User: What surface does this minibinder cover on its target, an SRPBCC family protein from Actinomycetota?

Target: MRTWTAQITSKGRPEDVLGVLTDPAACGRWAPIDFDVEGLDGDRLVTGSRARVVGRIAGQRCSFDVDVIAADASGLKLLASGPIVLDVQYELSEAQSGSEVTAKVAVAGSRGFTGRLIAQATDALLAAGALRHAVTRLAREADVAVAA

Starting design: GKKAKQIVDFARKFLKTMVKSFGFSKKDAKEMEKEMKKILKEEMGELYDDEYNLDLDEEINLGDIELSDDEFDLVLRIVSRLFNLIIKYIKKNN

Backbone model:
Amino acid sequence: MRTWTAQITSKGRPEDVLGVLTDPAACGRWAPIDFDVEGLDGDRLVTGSRARVVGRIAGQRCSFDVDVIAADASGLKLLASGPIVLDVQYELSEAQSGSEVTAKVAVAGSRGFTGRLIAQATDALLAAGALRHAVTRLAREADVAVAA
Amino acid sequence: GKKAKQIVDFARKFLKTMVKSFGFSKKDAKEMEKEMKKILKEEMGELYDDEYNLDLDEEINLGDIELSDDEFDLVLRIVSRLFNLIIKYIKKNN
């Protein structure tokens, strides 16, 4: 199982970054693909939240059941289960002028023939820098939220 | 420049990997190469150079790829269209 990692700094404090990470209304602005969050109880992802995410990977409409394992001052950890299984973690720590954000993603599994195709496309996009692209946008969103 | 060639070589590698992983015939692979050329010309516009080698049988050395937001969005569109192309050939063979 391969894990991709990307790291960036934000002017926001860890709680500011966490606020963007856990706000379903913000995901579409920073995530590397377009998707919508459905079926979430409440306004935020919190530890133990479950939601459905519908989006596109390589143009293919995909649905994921998301389990939020942890959402706290140390970051966000979740499992997204659909045609592939994604183990997603955002680690947050204080830095001198904001936060250090470390994103980690692993393709932990795939289901069937379609899952194999989507896993290969996901690997390709990650190799092309999808995670670096996502954390850059995340930091930008967190920086904007602080200024507001 | 070098980024355009890197994007083309990335598309070649992706298609080659899929052709190998799913066991497409040489005939189908050649047809997909031709369709990949069309996709690259349409998506890349002036960035695409007809001199680029699209042969899947030749070695493809990607190196480290660092793309701007716009360049990544271009790659995402290309991969999406190549994914649809691959689905087309899977359905043809079923």

Reply: The 94-residue binder lays its first and third helices over a mostly helical stretch of the target, from F113 to about H133, and a neighboring patch at A58 and Q60. Leucines and alanines fill the middle, with polar side chains around them. All structures and binding effects here are computed, not measured.

User: What does the binder edit F22G do?

Reply: It gives a predicted gain and is carried forward. In helix 1, F22 lies against target F113, R116 and L117, whereas glycine only grazes F113. Binder S21 gains a hydrogen bond to target Q120, which binder M18 stops touching. Removing the ring may let the helix settle differently.

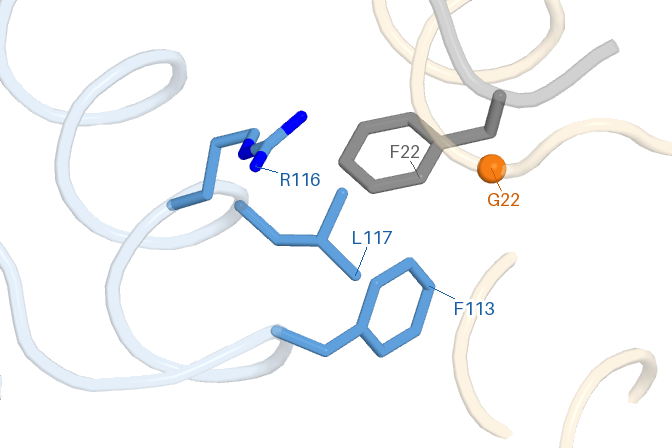
F22G beside target F113, R116 and L117, with the old side chain gray, the new residue orange and target residues blue. Only one of the repeated predictions is pictured each time, with dashes for its possible hydrogen bonds; the text counts only contacts that most of the models share.

User: And I65D?

Reply: Predicted affinity falls sharply against the best design so far. This loop isoleucine brushes target A127 and A128, while aspartate finds no lasting contact. So light a contact hardly explains the loss, though a charge may be costly in nonpolar surroundings.

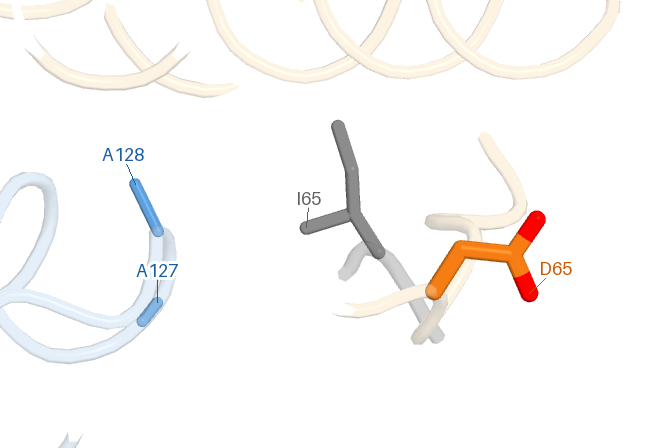
I65D near target A127 and A128.

User: What about F83Y, in helix 3?

Reply: The variant is a far poorer predicted binder. F83 nestles among target A58, Q60, L117, I118 and A121, and tyrosine keeps all but A121. Its added hydroxyl probably fits badly in this largely nonpolar pocket.

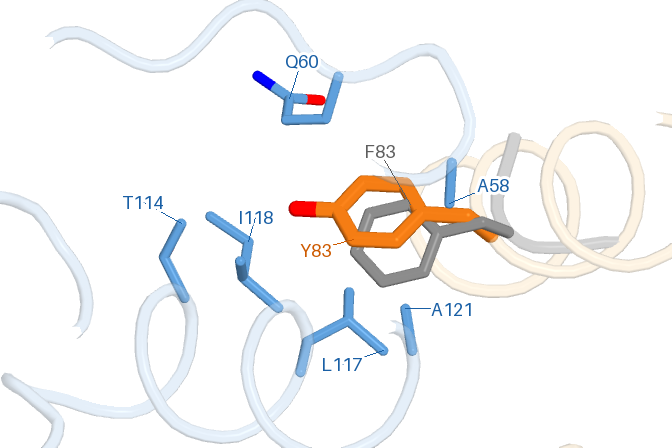
F83Y among target A58, Q60, L117, I118 and A121.

User: How does T17S/F72I/F83Q fare?

Reply: It brings a large predicted loss, with no reliable bound structure from which to read new contacts. Beforehand, T17 in helix 1 skims target Q120, F72 in helix 3 covers target A128, G129, A130 and H133, and F83 fills its pocket. Losing two rings is a plausible cause, but the edits cannot be separated.

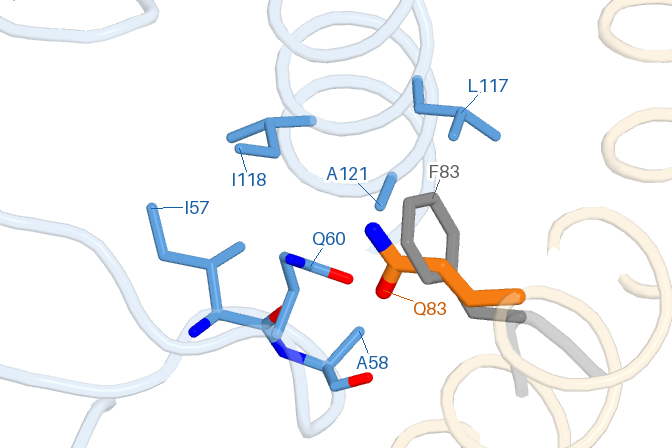
F83Q with target A58, Q60, L117 and I118.

User: What happens with E66R?

Reply: Predicted affinity is about unchanged, so the edit is not kept. The loop glutamate only just reaches target R132, while arginine rests against it. The added contact may be offset by repulsion between the two positive charges.

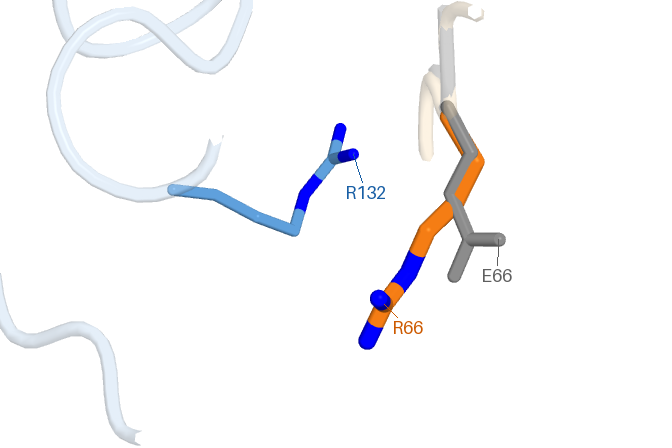
E66R beside target R132.

User: And I87F, in helix 3?

Reply: It is predicted to bind about as tightly, and isoleucine stays. I87 has a glancing contact with target Q60, while phenylalanine leans on Q60 and T114. Binder S80 loses its hydrogen bond to the backbone of target G59, perhaps cancelling any benefit.

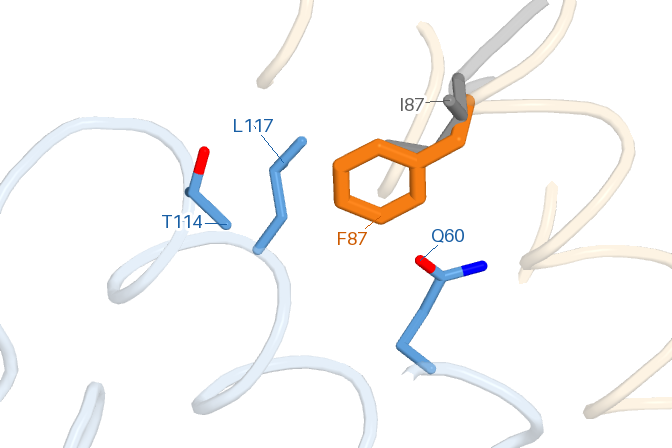
I87F with target Q60, T114 and L117.

User: What about I87S?

Reply: This is predicted to destabilize the complex greatly. Serine trades a faint contact with target Q60 for one with L117, which explains little. Since phenylalanine is tolerated, the position probably needs hydrophobic bulk, possibly to support the binder's own fold.

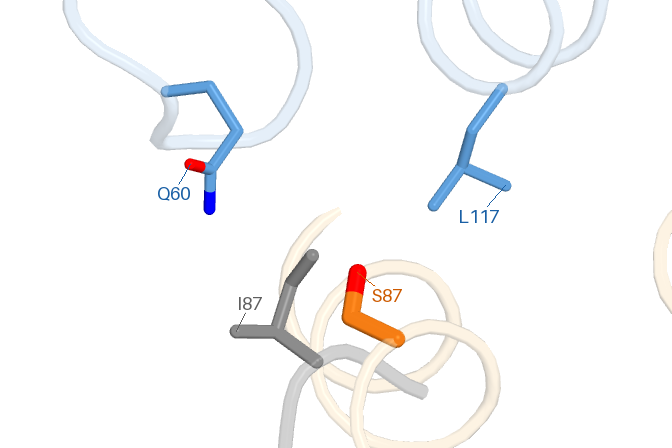
I87S near target Q60 and L117.

User: What does G63D/S68D/I90Y do?

Reply: There is no clear predicted gain or loss, and none of it is kept. In the loop, position 63 stays off the target and D68 only grazes target H133. In helix 3, tyrosine meets target F113 as isoleucine does, so the interface changes little.

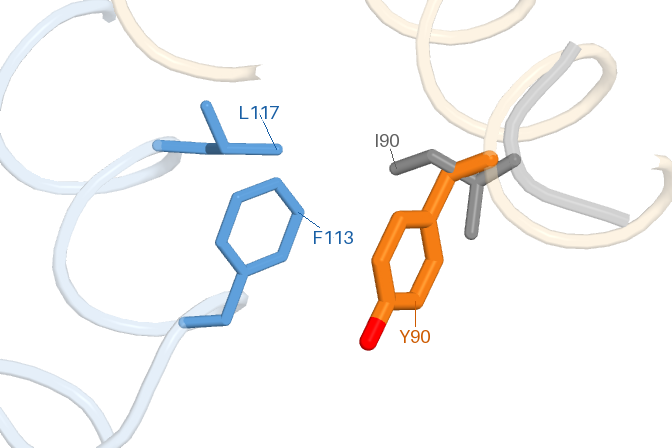
I90Y beside target F113 and L117.

User: And M18A/L76Q/I90W?

Reply: Predicted affinity rises, making this the best design so far. In helix 1, alanine replaces methionine's firm contact with target L117 by light ones with F113, L117 and Q120. In helix 3, Q76 still meets target L125, and W90 still meets target F113.

Binder F14 and T17 now reach target Q120, and binder S21 gains a hydrogen bond to target R116. Binder S80 loses its bond to target G59, and binder F83 leaves target A121. A smaller residue at 18 may let helix 1 sit closer, but no single edit can take the credit.

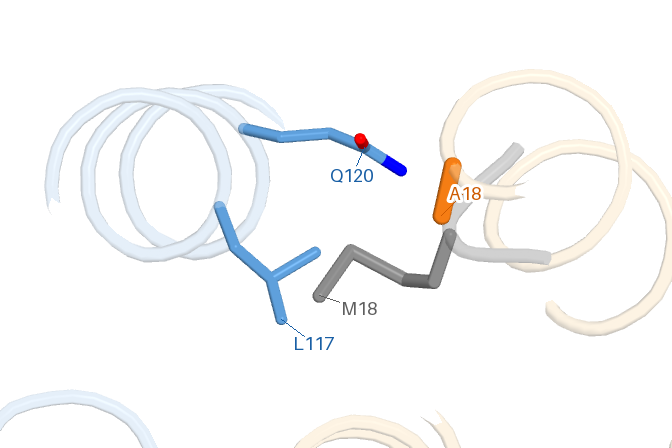
M18A near target L117 and Q120.

User: How about F24Y/L67I/F72R?

Reply: The variant is predicted to bind more weakly. Loop residue 24 keeps its contact with target F113. Loop residue 67 still touches target A128 but loses its backbone hydrogen bond to H133. Binder R72 hydrogen-bonds to that histidine, yet gives up phenylalanine's contacts with target L125, A128 and A130. Uncovering this nonpolar patch may contribute.

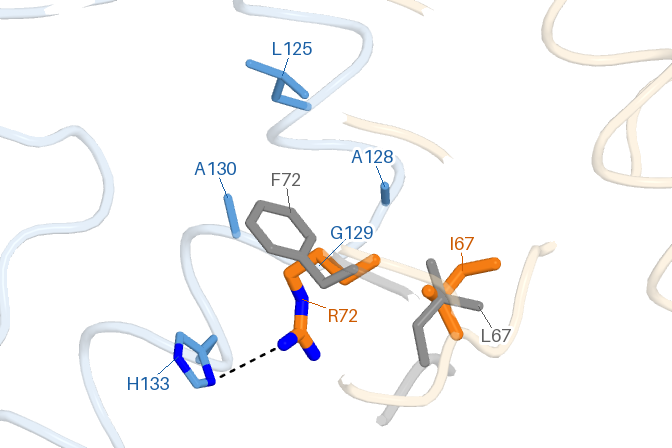
F72R and L67I with target L125, A128, A130 and H133.

User: What comes of F10Y/L67Y/F83Q?

Reply: The result is a predicted loss. In helix 1, Y10 gains a hydrogen bond to the backbone of target A127 but leaves A124. Y67 preserves leucine's contacts. Q83 retains target Q60 and L117 while losing A58 and I118, so a less well filled pocket is one possible cause.

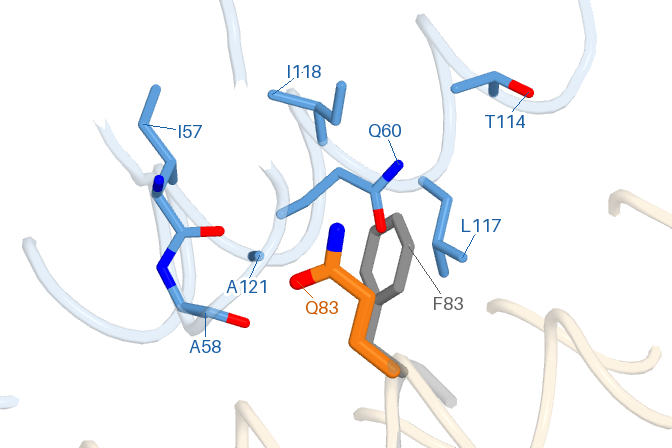
F83Q among target A58, Q60, L117 and I118.

User: And F83W alone?

Reply: Predicted affinity falls steeply. Tryptophan keeps phenylalanine's partners, adds target T114 and hydrogen-bonds to target Q60, but binder V79 loses target L125. The larger ring may push helix 3 out of place despite its extra local contacts.

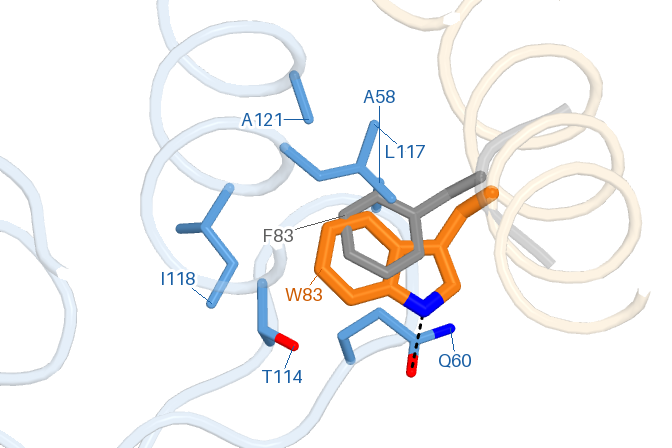
F83W among target A58, Q60, T114, L117 and I118.

User: What does F10V do?

Reply: It is predicted to stabilize the complex and joins the best design so far. Phenylalanine spans target A124, A127 and A128. Valine touches only A124, while binder V75 now reaches target A128. The smaller side chain may allow a closer fit against these alanines.

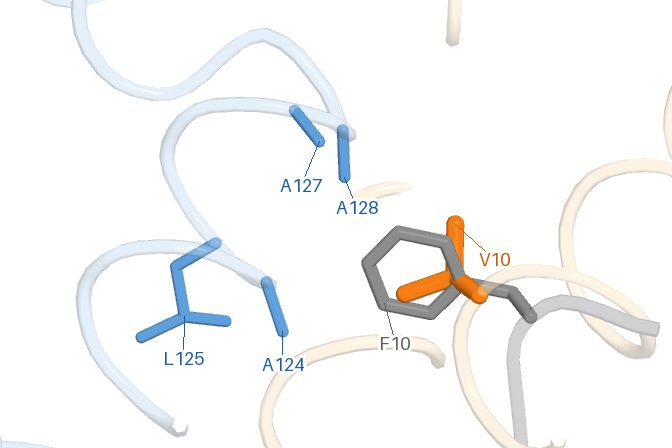
F10V near target A124, A127 and A128.

User: What about D69S?

Reply: The variant is a comparable predicted binder, so aspartate stays. In helix 3, D69 makes a hydrogen bond to target H133 and a salt bridge to target R137, whereas serine merely brushes H133. Such polar links may add little because water competes for them.

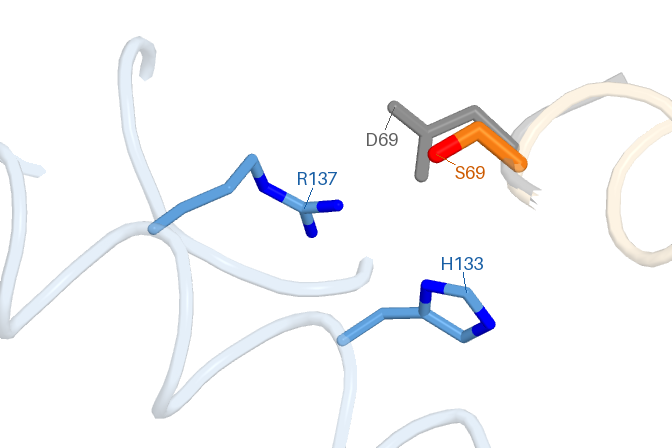
D69S beside target H133 and R137.

User: How does I65W/E66L/I86K fare?

Reply: It is a poorer predicted binder. W65 gives up isoleucine's contact with target A128 and skims R132, which binder L66 now lies against. In helix 3, K86 keeps target L117 and hydrogen-bonds to Q120 but leaves F113. Some contacts form elsewhere, but binder F24 and Q76 lose target F113 and L125 respectively, and binder S21 loses its bond to target R116. Reduced cover of F113 may matter, though no edit is isolated.

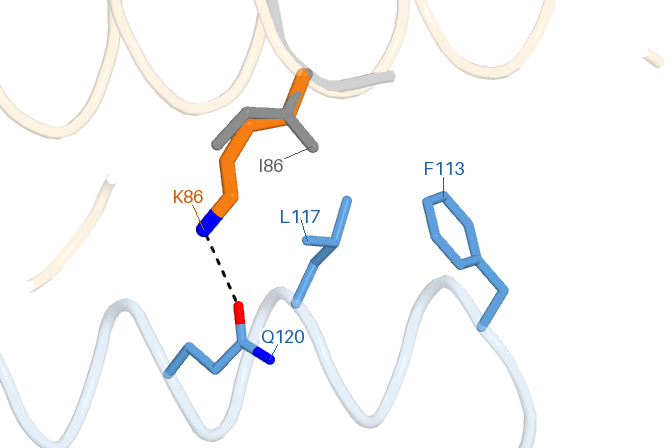
I86K with target F113, L117 and Q120.

User: And A18S?

Reply: Predicted affinity holds about level, and alanine stays. It lightly touches target L117 and Q120, while serine hydrogen-bonds to Q120. That bond may only repay the cost of taking the hydroxyl out of water.

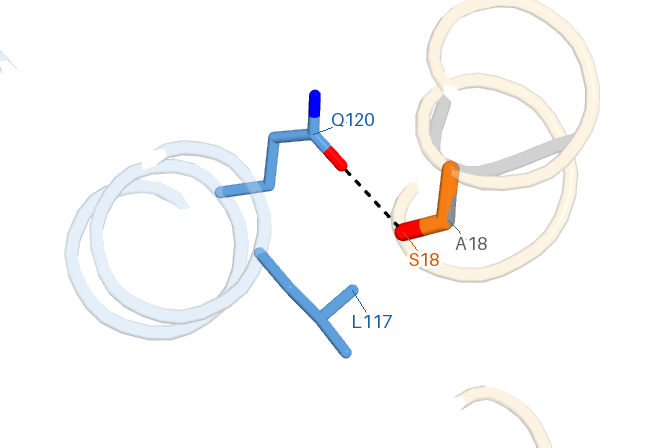
A18S near target L117 and Q120.

User: Which design is best overall?

Reply: It is the one carrying F10V/M18A/F22G/L76Q/I90W, which has a confidently modelled interface and is predicted to bind far more tightly than the start.

Final design: GKKAKQIVDVARKFLKTAVKSGGFSKKDAKEMEKEMKKILKEEMGELYDDEYNLDLDEEINLGDIELSDDEFDLVQRIVSRLFNLIIKYWKKNN

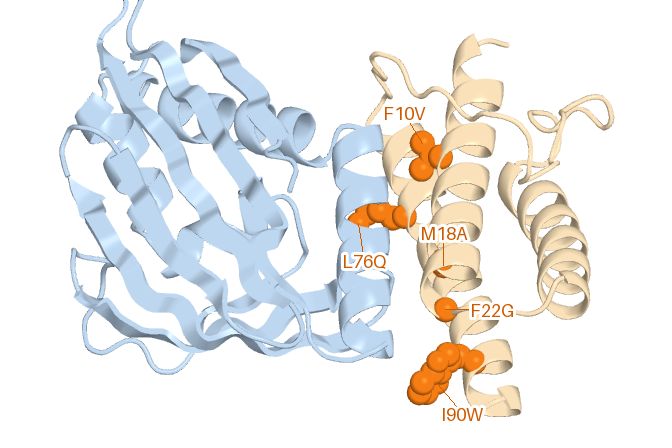
The final complex, with the target pale blue, the binder pale orange and side chains that differ from the start as orange spheres.

User: What does this target want from a binder?

Reply: The predictions favor a closely fitted hydrophobic face. Binder F83 suits the pocket of target A58, Q60, L117 and I118, and binder F72 covers target L125, A128, A130 and H133. Nonpolar residues are favored at binder 65, beside target A128, and at 87, which joins binder F24, I86 and W90 around target F113. Binder F14 and V79 cover the middle, though neither is varied.

In helix 1, the predictions favor smaller residues: valine at 10 and glycine at 22, with alanine or serine acceptable at 18. Binder S21, S80 and N84 supply hydrogen bonds of untested value, while the salt bridge from binder D69 appears dispensable.

They argue against tyrosine or tryptophan at 83, aspartate at 65 and serine at 87. Less certainly, since these come only in combinations, they disfavor glutamine at 83 and trading nonpolar contact at 72 or 86 for a charged side chain's hydrogen bond.